# Designing an antibody against an anti-anti-sigma factor

The target is an anti-anti-sigma factor from Micromonospora, possibly a single domain of it. Its site combines a helical face, carrying both charged and nonpolar side chains, with neighboring strands and loops.

Target sequence: MSLSLTCVGSAKLINVSGEIDMSNAHLLTELVACACHSSAPPVITVDLSAVRFFSAHGVSALLEAQHIAVTTGAAFILRDPAPCATYLLATSGVLGDFRLNRGDGHRPRPRSTTVDLVTPARGDSLTSG

Starting antibody Fv: VH: QVQLVQSGAEVKKPGASVKVSCKASGYTFNDYYINWVRQAPGQGLEWIGVILVAFELTWLDQKFKDRVTITVDKSTSTAYMELSSLRSEDTAVYYCARRIFGESYFDYWGQGTLVTVSS VL: EIVLTQSPATLSLSPGERATLSCRASESIPPSGSSSLNWFQQKPGQPPKLLIHAVSTLASGVPSRFSGSGSGTDFTLTISSLEPEDFAVYFCQQIYYPYSTFGGGTKVEIK

Backbone model:
Amino acid sequence: MSLSLTCVGSAKLINVSGEIDMSNAHLLTELVACACHSSAPPVITVDLSAVRFFSAHGVSALLEAQHIAVTTGAAFILRDPAPCATYLLATSGVLGDFRLNRGDGHRPRPRSTTVDLVTPARGDSLTSG
Amino acid sequence: QVQLVQSGAEVKKPGASVKVSCKASGYTFNDYYINWVRQAPGQGLEWIGVILVAFELTWLDQKFKDRVTITVDKSTSTAYMELSSLRSEDTAVYYCARRIFGESYFDYWGQGTLVTVSS
Amino acid sequence: EIVLTQSPATLSLSPGERATLSCRASESIPPSGSSSLNWFQQKPGQPPKLLIHAVSTLASGVPSRFSGSGSGTDFTLTISSLEPEDFAVYFCQQIYYPYSTFGGGTKVEIK
Repeated sequence: MSLSLTCVGSAKLINVSGEIDMSNAHLLTELVACACHSSAPPVITVDLSAVRFFSAHGVSALLEAQHIAVTTGAAFILRDPAPCATYLLATSGVLGDFRLNRGDGHRPRPRSTTVDLVTPARGDSLTSG
Repeated sequence: QVQLVQSGAEVKKPGASVKVSCKASGYTFNDYYINWVRQAPGQGLEWIGVILVAFELTWLDQKFKDRVTITVDKSTSTAYMELSSLRSEDTAVYYCARRIFGESYFDYWGQGTLVTVSS
Repeated sequence: EIVLTQSPATLSLSPGERATLSCRASESIPPSGSSSLNWFQQKPGQPPKLLIHAVSTLASGVPSRFSGSGSGTDFTLTISSLEPEDFAVYFCQQIYYPYSTFGGGTKVEIK
């Protein structure tokens, strides 16, 4: 799994790519939690369009992230969930609990700060992928 | 081997500023938070704030919000904490400590930097 | 903001005795995700050393005589049989991402 964060004022876009499973789902929740703590209540958008695998741990991570956002006064939006994520969210009965956004309505693109965060590598075997 | 090596002890007058450095080695600097913690003589630990290095995002304890600036230089793998408008009660040992993104603990600490504020 | 209250402030014991250190949080601490409760040991002139993270997980190289337990607002560090090197100050720590707070400490001193 790879995460990126783009900040434009109070709008924060988190792009998620790759595979969300037991070994890495909590990293998404942690980044949302960190992003929620800013001087003004942010709008957090999580883009799931590049997700290739999505487990039940991903569902739990998104629900926890949404709860954190609500309790801190932030808005929480899912953008373009990939079919694997949409399927599992729907069959888990929670897809309707999320605000969804479809679309690419930002031209010209605003100035942004984008940094990629790679899954931590240690001497141990990792189960992420 | 992971190391956090801090700058040397400093003596300052009230109203001055101090900037403490924390040079990291032996790991991927961008994958970690750097926290700053202080300890006044004979007192407990006091969390000052943190930087998430990859995104250069900072959070401070409310007590320090207007006096502390935390920064990093990624090219030298060095974190900085600057405390301004120094008072005698700011006399303390200042520690940096790392936390890996995705884990919930500080695993390595710097050796500490004594900052003494005296008139 | 979560306040951590440690008790007792001082615990006077002999080597071989069982030590029980308490940490109470002003608000419930969730067991996972965005928060954690940790324990540190500190000896004079040294930085703190991690003992326990995630309430009950021993840090690498920490002897099995150390254990952590608790949930919600009440947490405990136990040293089953004190060794001479265990006489030190112990701090609990909470992390609620991105913030952290420390308890006031419990000094374990030789009787």

HC and LC mark the antibody's heavy and light chains, each numbered sequentially; unprefixed residues belong to the target. All structures and outcomes here come from computer prediction, and none is measured.

At the start, HC Y33, HC R99 and the backbone of HC G102 make polar contacts with E30. HC F55 and HC F101 cover nonpolar patches, while HC W59 rests against C34 and H37. Each candidate is built on, and compared with, the best so far: the working design.

## HC F101M and LC S34D

Problem: What happens with methionine in CDR-H3 and aspartate in CDR-L1?

Solution: Predicted affinity is far lower, and the starting design stays. HC F101 packs against L27, E30, L31 and L117, whereas the candidate has no reliable pose. Flexible methionine may replace the ring poorly, or the aspartate may be repelled by nearby E64.

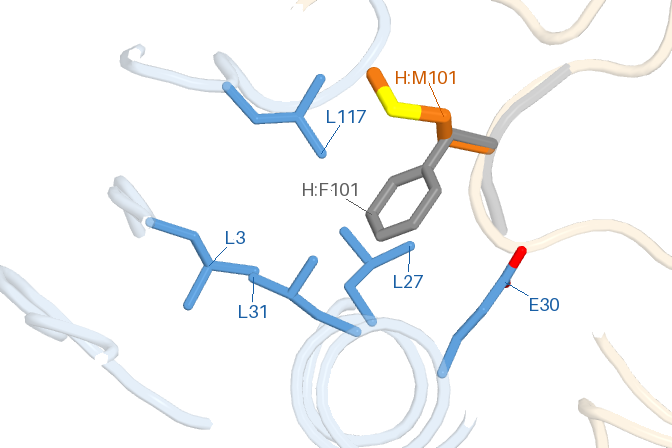
HC F101M is overlaid on the earlier pose near L27, E30, L31 and L117, with the old side chain gray, the new one orange and target residues blue. The close-ups each come from a single predicted structure, whose polar contacts are dashed; some don't hold up in repeat predictions, and the text doesn't count them.

## HC D31V and LC P98A

Problem: How do valine in CDR-H1 and alanine in CDR-L3 fare?

Solution: The predicted effect is positive, and both changes are kept. HC D31 only grazes L117, but valine packs against it, plausibly a better match for leucine. LC A98 gives up the proline's contact with H37. The pose shifts, letting LC S34 hydrogen-bond to E30 and LC Y97 reach I68. Either change could be responsible.

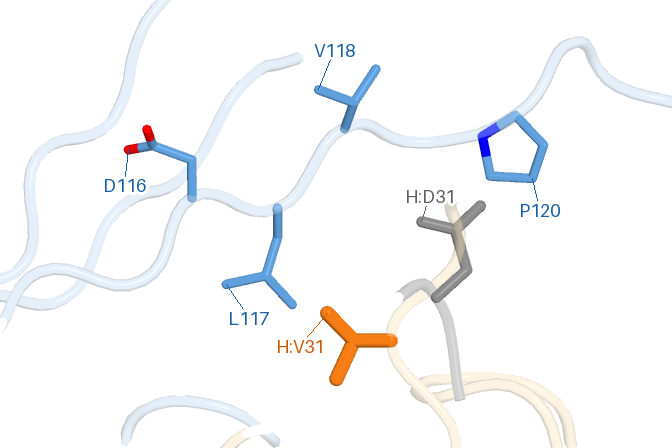
HC D31V is shown beside L117 and V118.

## HC N30M and HC G102M

Problem: What do methionines in CDR-H1 and CDR-H3 do?

Solution: They are expected to hurt badly and are dropped. HC N30 merely brushes P120, but the HC G102 backbone hydrogen-bonds to H26 and E30. No dependable pose remains, perhaps because such a close approach leaves no room for a side chain.

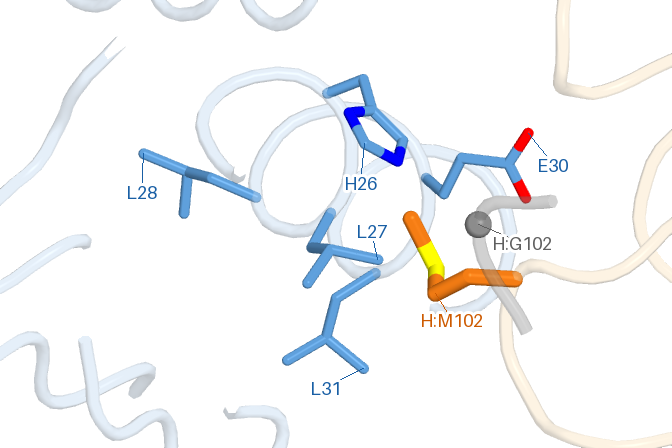
HC G102M is shown near H26, L27 and E30.

## HC V31L and LC Y97G

Problem: What follows from leucine in CDR-H1 and glycine in CDR-L3?

Solution: The pair is computed to be strongly unfavorable and is discarded. HC V31 touches L117, while LC Y97 spreads across T29, E30, A33 and I68. The candidate's placement is uncertain, and losing that broad ring seems the likelier cause.

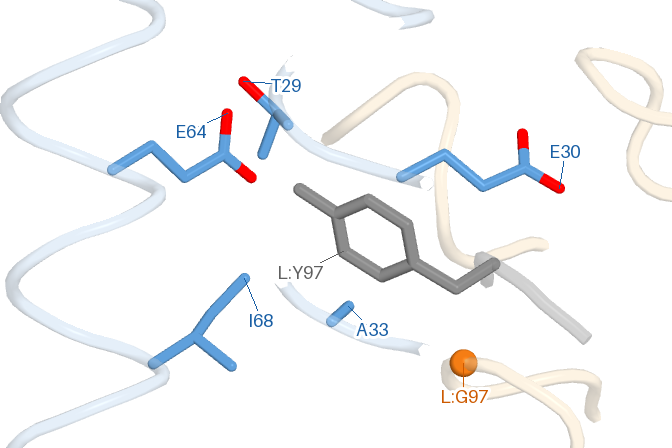
LC Y97G is shown with T29, E30, A33 and I68.

## HC F55R and HC W59T

Problem: How does CDR-H2 respond to arginine and threonine in place of its aromatics?

Solution: Predicted affinity is much lower, so the working design stands. HC F55 covers L5, L31 and V115, and HC W59 covers C34 and H37. No convincing pose survives. Arginine probably suits that oily patch poorly, and threonine offers far less surface than tryptophan.

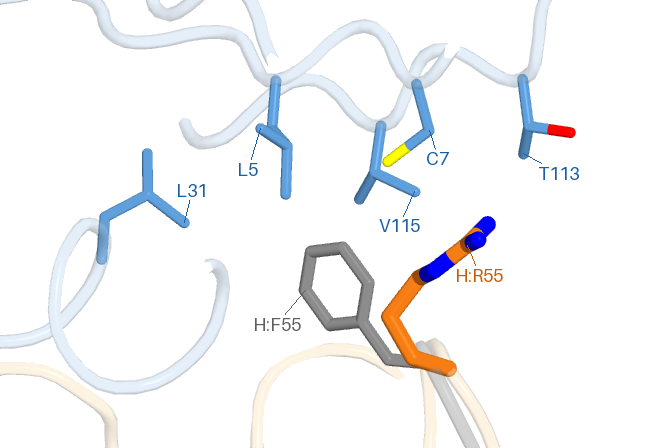
HC F55R is overlaid on the earlier pose near L5, L31 and V115.

## HC L57H and HC Y108K

Problem: What about histidine in CDR-H2 and lysine in CDR-H3?

Solution: The predicted effect is strongly negative, and neither is kept. HC L57 lightly touches C34; histidine instead hydrogen-bonds to K12 as the pose shifts. HC position 108 has no steady target contact either way, so the contacts leave the loss unexplained.

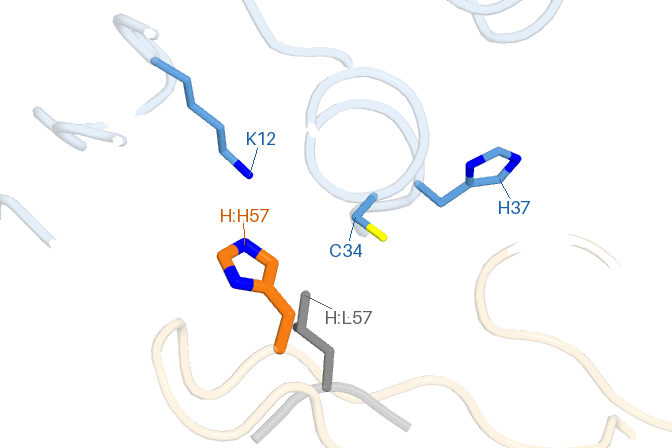
HC L57H is shown with K12, C34 and H37.

## HC V31L and HC T58D

Problem: What if leucine in CDR-H1 comes with aspartate in CDR-H2?

Solution: This candidate is expected to help and becomes the working design. HC L31 trades valine's packing on L117 for a light touch on V115, HC D58 newly grazes H37, and HC F55 gains S4. These small differences hardly explain the gain, but leucine's acceptance points to LC Y97G as the earlier culprit.

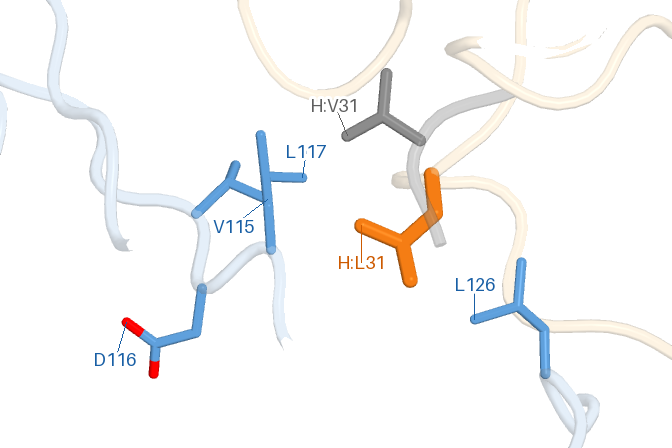
HC V31L is shown near V115 and L117.

## HC Y32S and LC Y97E

Problem: How do serine and glutamate do in place of tyrosines in CDR-H1 and CDR-L3?

Solution: They are computed to be highly unfavorable and are set aside. In a shifted pose, LC E97 hydrogen-bonds to H37 but abandons the tyrosine's contacts with T29, E30 and I68. An acid may fit poorly near E30. HC position 32 makes no steady contact, though it could support its loop.

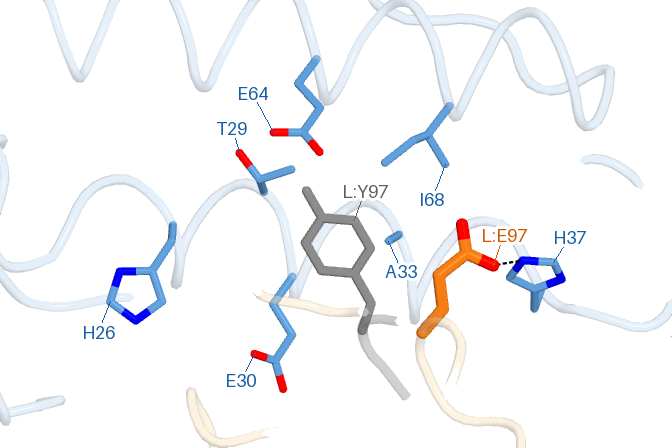
LC Y97E is shown with T29, E30, A33, H37 and I68.

## HC G26F and HC R99H

Problem: What comes of phenylalanine in CDR-H1 and histidine in CDR-H3?

Solution: Predicted affinity is about the same, and the working design stays. HC H99 loses arginine's salt bridge to E30, while HC position 26 remains without steady contact. New hydrogen bonds, from HC D58 to S38 and HC G102 to H26, may compensate.

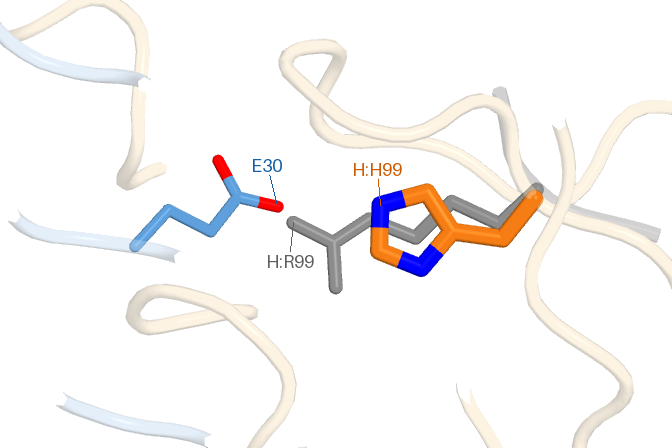
HC R99H is shown beside E30.

## HC L31I and LC A98L

Problem: Do isoleucine in CDR-H1 and leucine in CDR-L3 make a difference?

Solution: The predicted effect is roughly neutral, so neither is adopted. Where their predecessors only graze the target, HC I31 packs against V115, L117, T127 and S128, and LC L98 against A33 and C34. However, HC F55 loses S4 and L31, and HC L57 loses L5, possibly cancelling the gains.

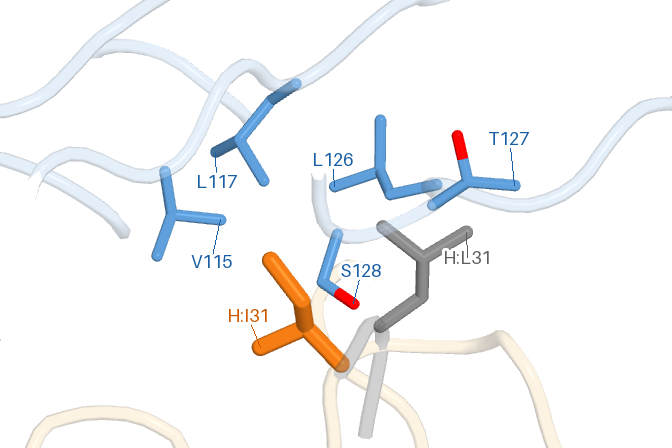
HC L31I is shown with V115, L117, T127 and S128.

## LC A98P and LC Y99G

Problem: What happens when CDR-L3 regains its proline and acquires a glycine?

Solution: Predicted affinity is lower, and the candidate is dropped. Proline packs against H37 where alanine brushes C34; LC position 99 has no steady contact either way. The pose shifts, and LC S34 loses its bond to E30. This fits the earlier result with alanine, though glycine may also loosen the loop.

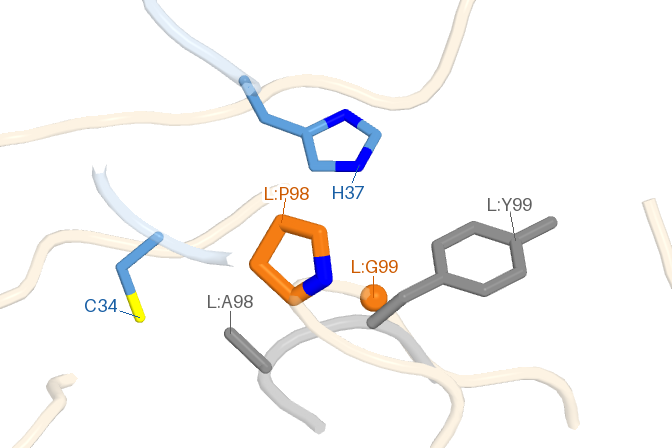
LC A98P and LC Y99G are shown near C34 and H37.

## HC F101S and LC Y97W

Problem: How does a smaller residue in CDR-H3 combine with a larger one in CDR-L3?

Solution: The combination is expected to hurt greatly and is rejected. HC F101 and LC Y97 both pack around E30, and without them no trustworthy pose emerges. Serine may leave L27 and L31 uncovered, while tryptophan may crowd the helix.

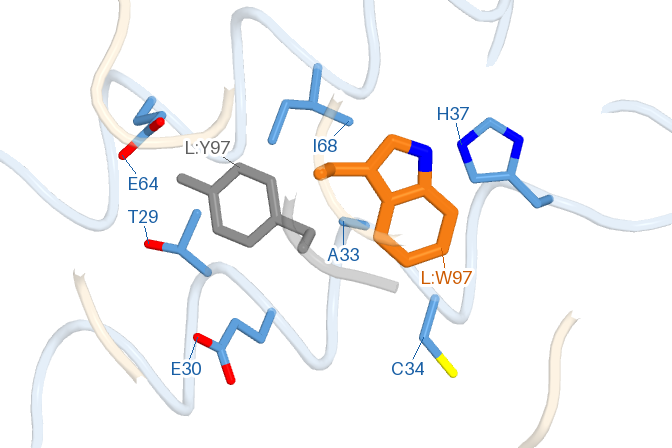
LC Y97W is shown with T29, E30, A33 and I68.

## HC T28S and HC G102H

Problem: What do serine in CDR-H1 and histidine in CDR-H3 bring?

Solution: The predicted effect is sharply negative, leaving the working design in place. HC T28 has no steady contact, whereas HC G102 bonds to E30 through its backbone. As with methionine here, the pose becomes unreliable, again suggesting too little space.

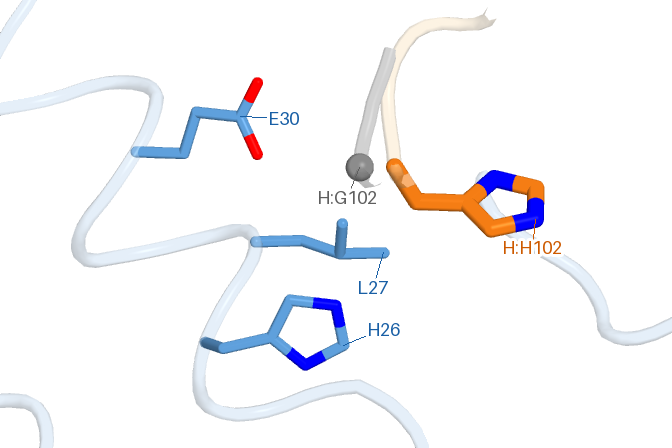
HC G102H is overlaid on the earlier pose near H26, L27 and E30.

## HC Y32H and HC D58N

Problem: How do histidine in CDR-H1 and asparagine in CDR-H2 perform?

Solution: Predicted affinity is far lower, and both are discarded. HC N58 loses aspartate's light touch on H37, HC L57 leaves C34, and HC position 32 still lacks steady contact. That seems too little to explain the drop, although both candidates replacing HC Y32 fare badly, hinting at a structural role.

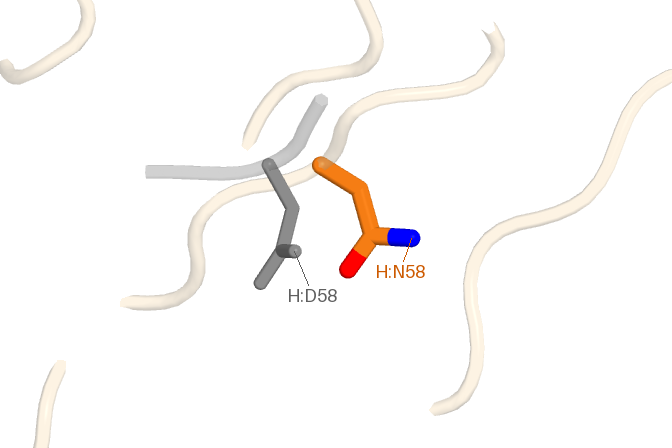
HC D58N is shown with no target residue close enough to draw.

## HC A54G and LC S34D

Problem: What results from glycine in CDR-H2 with aspartate in CDR-L1?

Solution: The pair is computed to be very unfavorable and is not retained. HC position 54 grazes T113 and V115 either way. LC S34 hydrogen-bonds to E30, but aspartate sits near the like-charged E64, and in the shifted pose LC Y97 loses T29 and E30. Repulsion would fit both candidates carrying this aspartate.

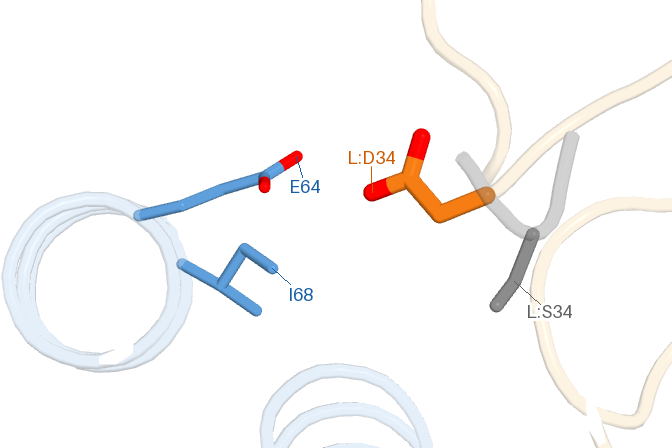
LC S34D is shown near E64 and I68, with the old binder overlaid on the new pose.

## HC I100L and LC G33P

Problem: What is the effect of leucine in CDR-H3 and proline in CDR-L1?

Solution: Predicted affinity is higher, and both are carried forward. HC L100 packs against L126, where isoleucine has no steady contact, and LC P33 packs against H26, which glycine only brushes. HC F101 also gains L3, and HC D58 bonds to S38. Added nonpolar contact and a stiffer loop may both contribute.

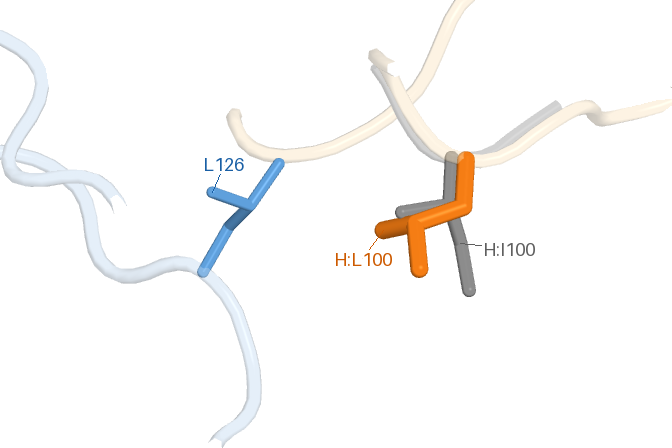
HC I100L is shown beside L126.

## The resulting design

This last candidate is the best overall, with a confidently modelled interface and far higher predicted affinity than the start. It carries HC D31L, HC T58D, HC I100L, LC G33P and LC P98A.

Final sequence: VH: QVQLVQSGAEVKKPGASVKVSCKASGYTFNLYYINWVRQAPGQGLEWIGVILVAFELDWLDQKFKDRVTITVDKSTSTAYMELSSLRSEDTAVYYCARRLFGESYFDYWGQGTLVTVSS VL: EIVLTQSPATLSLSPGERATLSCRASESIPPSPSSSLNWFQQKPGQPPKLLIHAVSTLASGVPSRFSGSGSGTDFTLTISSLEPEDFAVYFCQQIYYAYSTFGGGTKVEIK

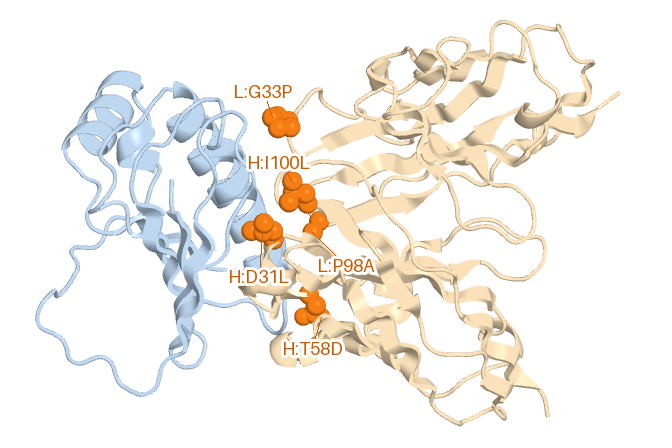
The final complex shows the target in pale blue, the binder in pale orange and the changed side chains as orange spheres.

## What this target wants

Because every candidate pairs changes, preferences at single positions are inferences. The predictions favor an aromatic core: HC F55 over L5, L31 and V115, HC F101 over L27 and L117, HC W59 against H37, and LC Y97 along the helix. E30 takes hydrogen bonds from HC Y33 and the HC G102 backbone, while its salt bridge with HC R99 appears more dispensable.

At the rim, they favor aliphatic side chains at HC 31 and HC 100, proline at LC 33, alanine or leucine at LC 98, and aspartate at HC 58, near S38. They argue against replacing the core aromatics, HC Y32 or HC L57, adding bulk at HC 102, and placing acids at LC 34 or LC 97, near E30 and E64.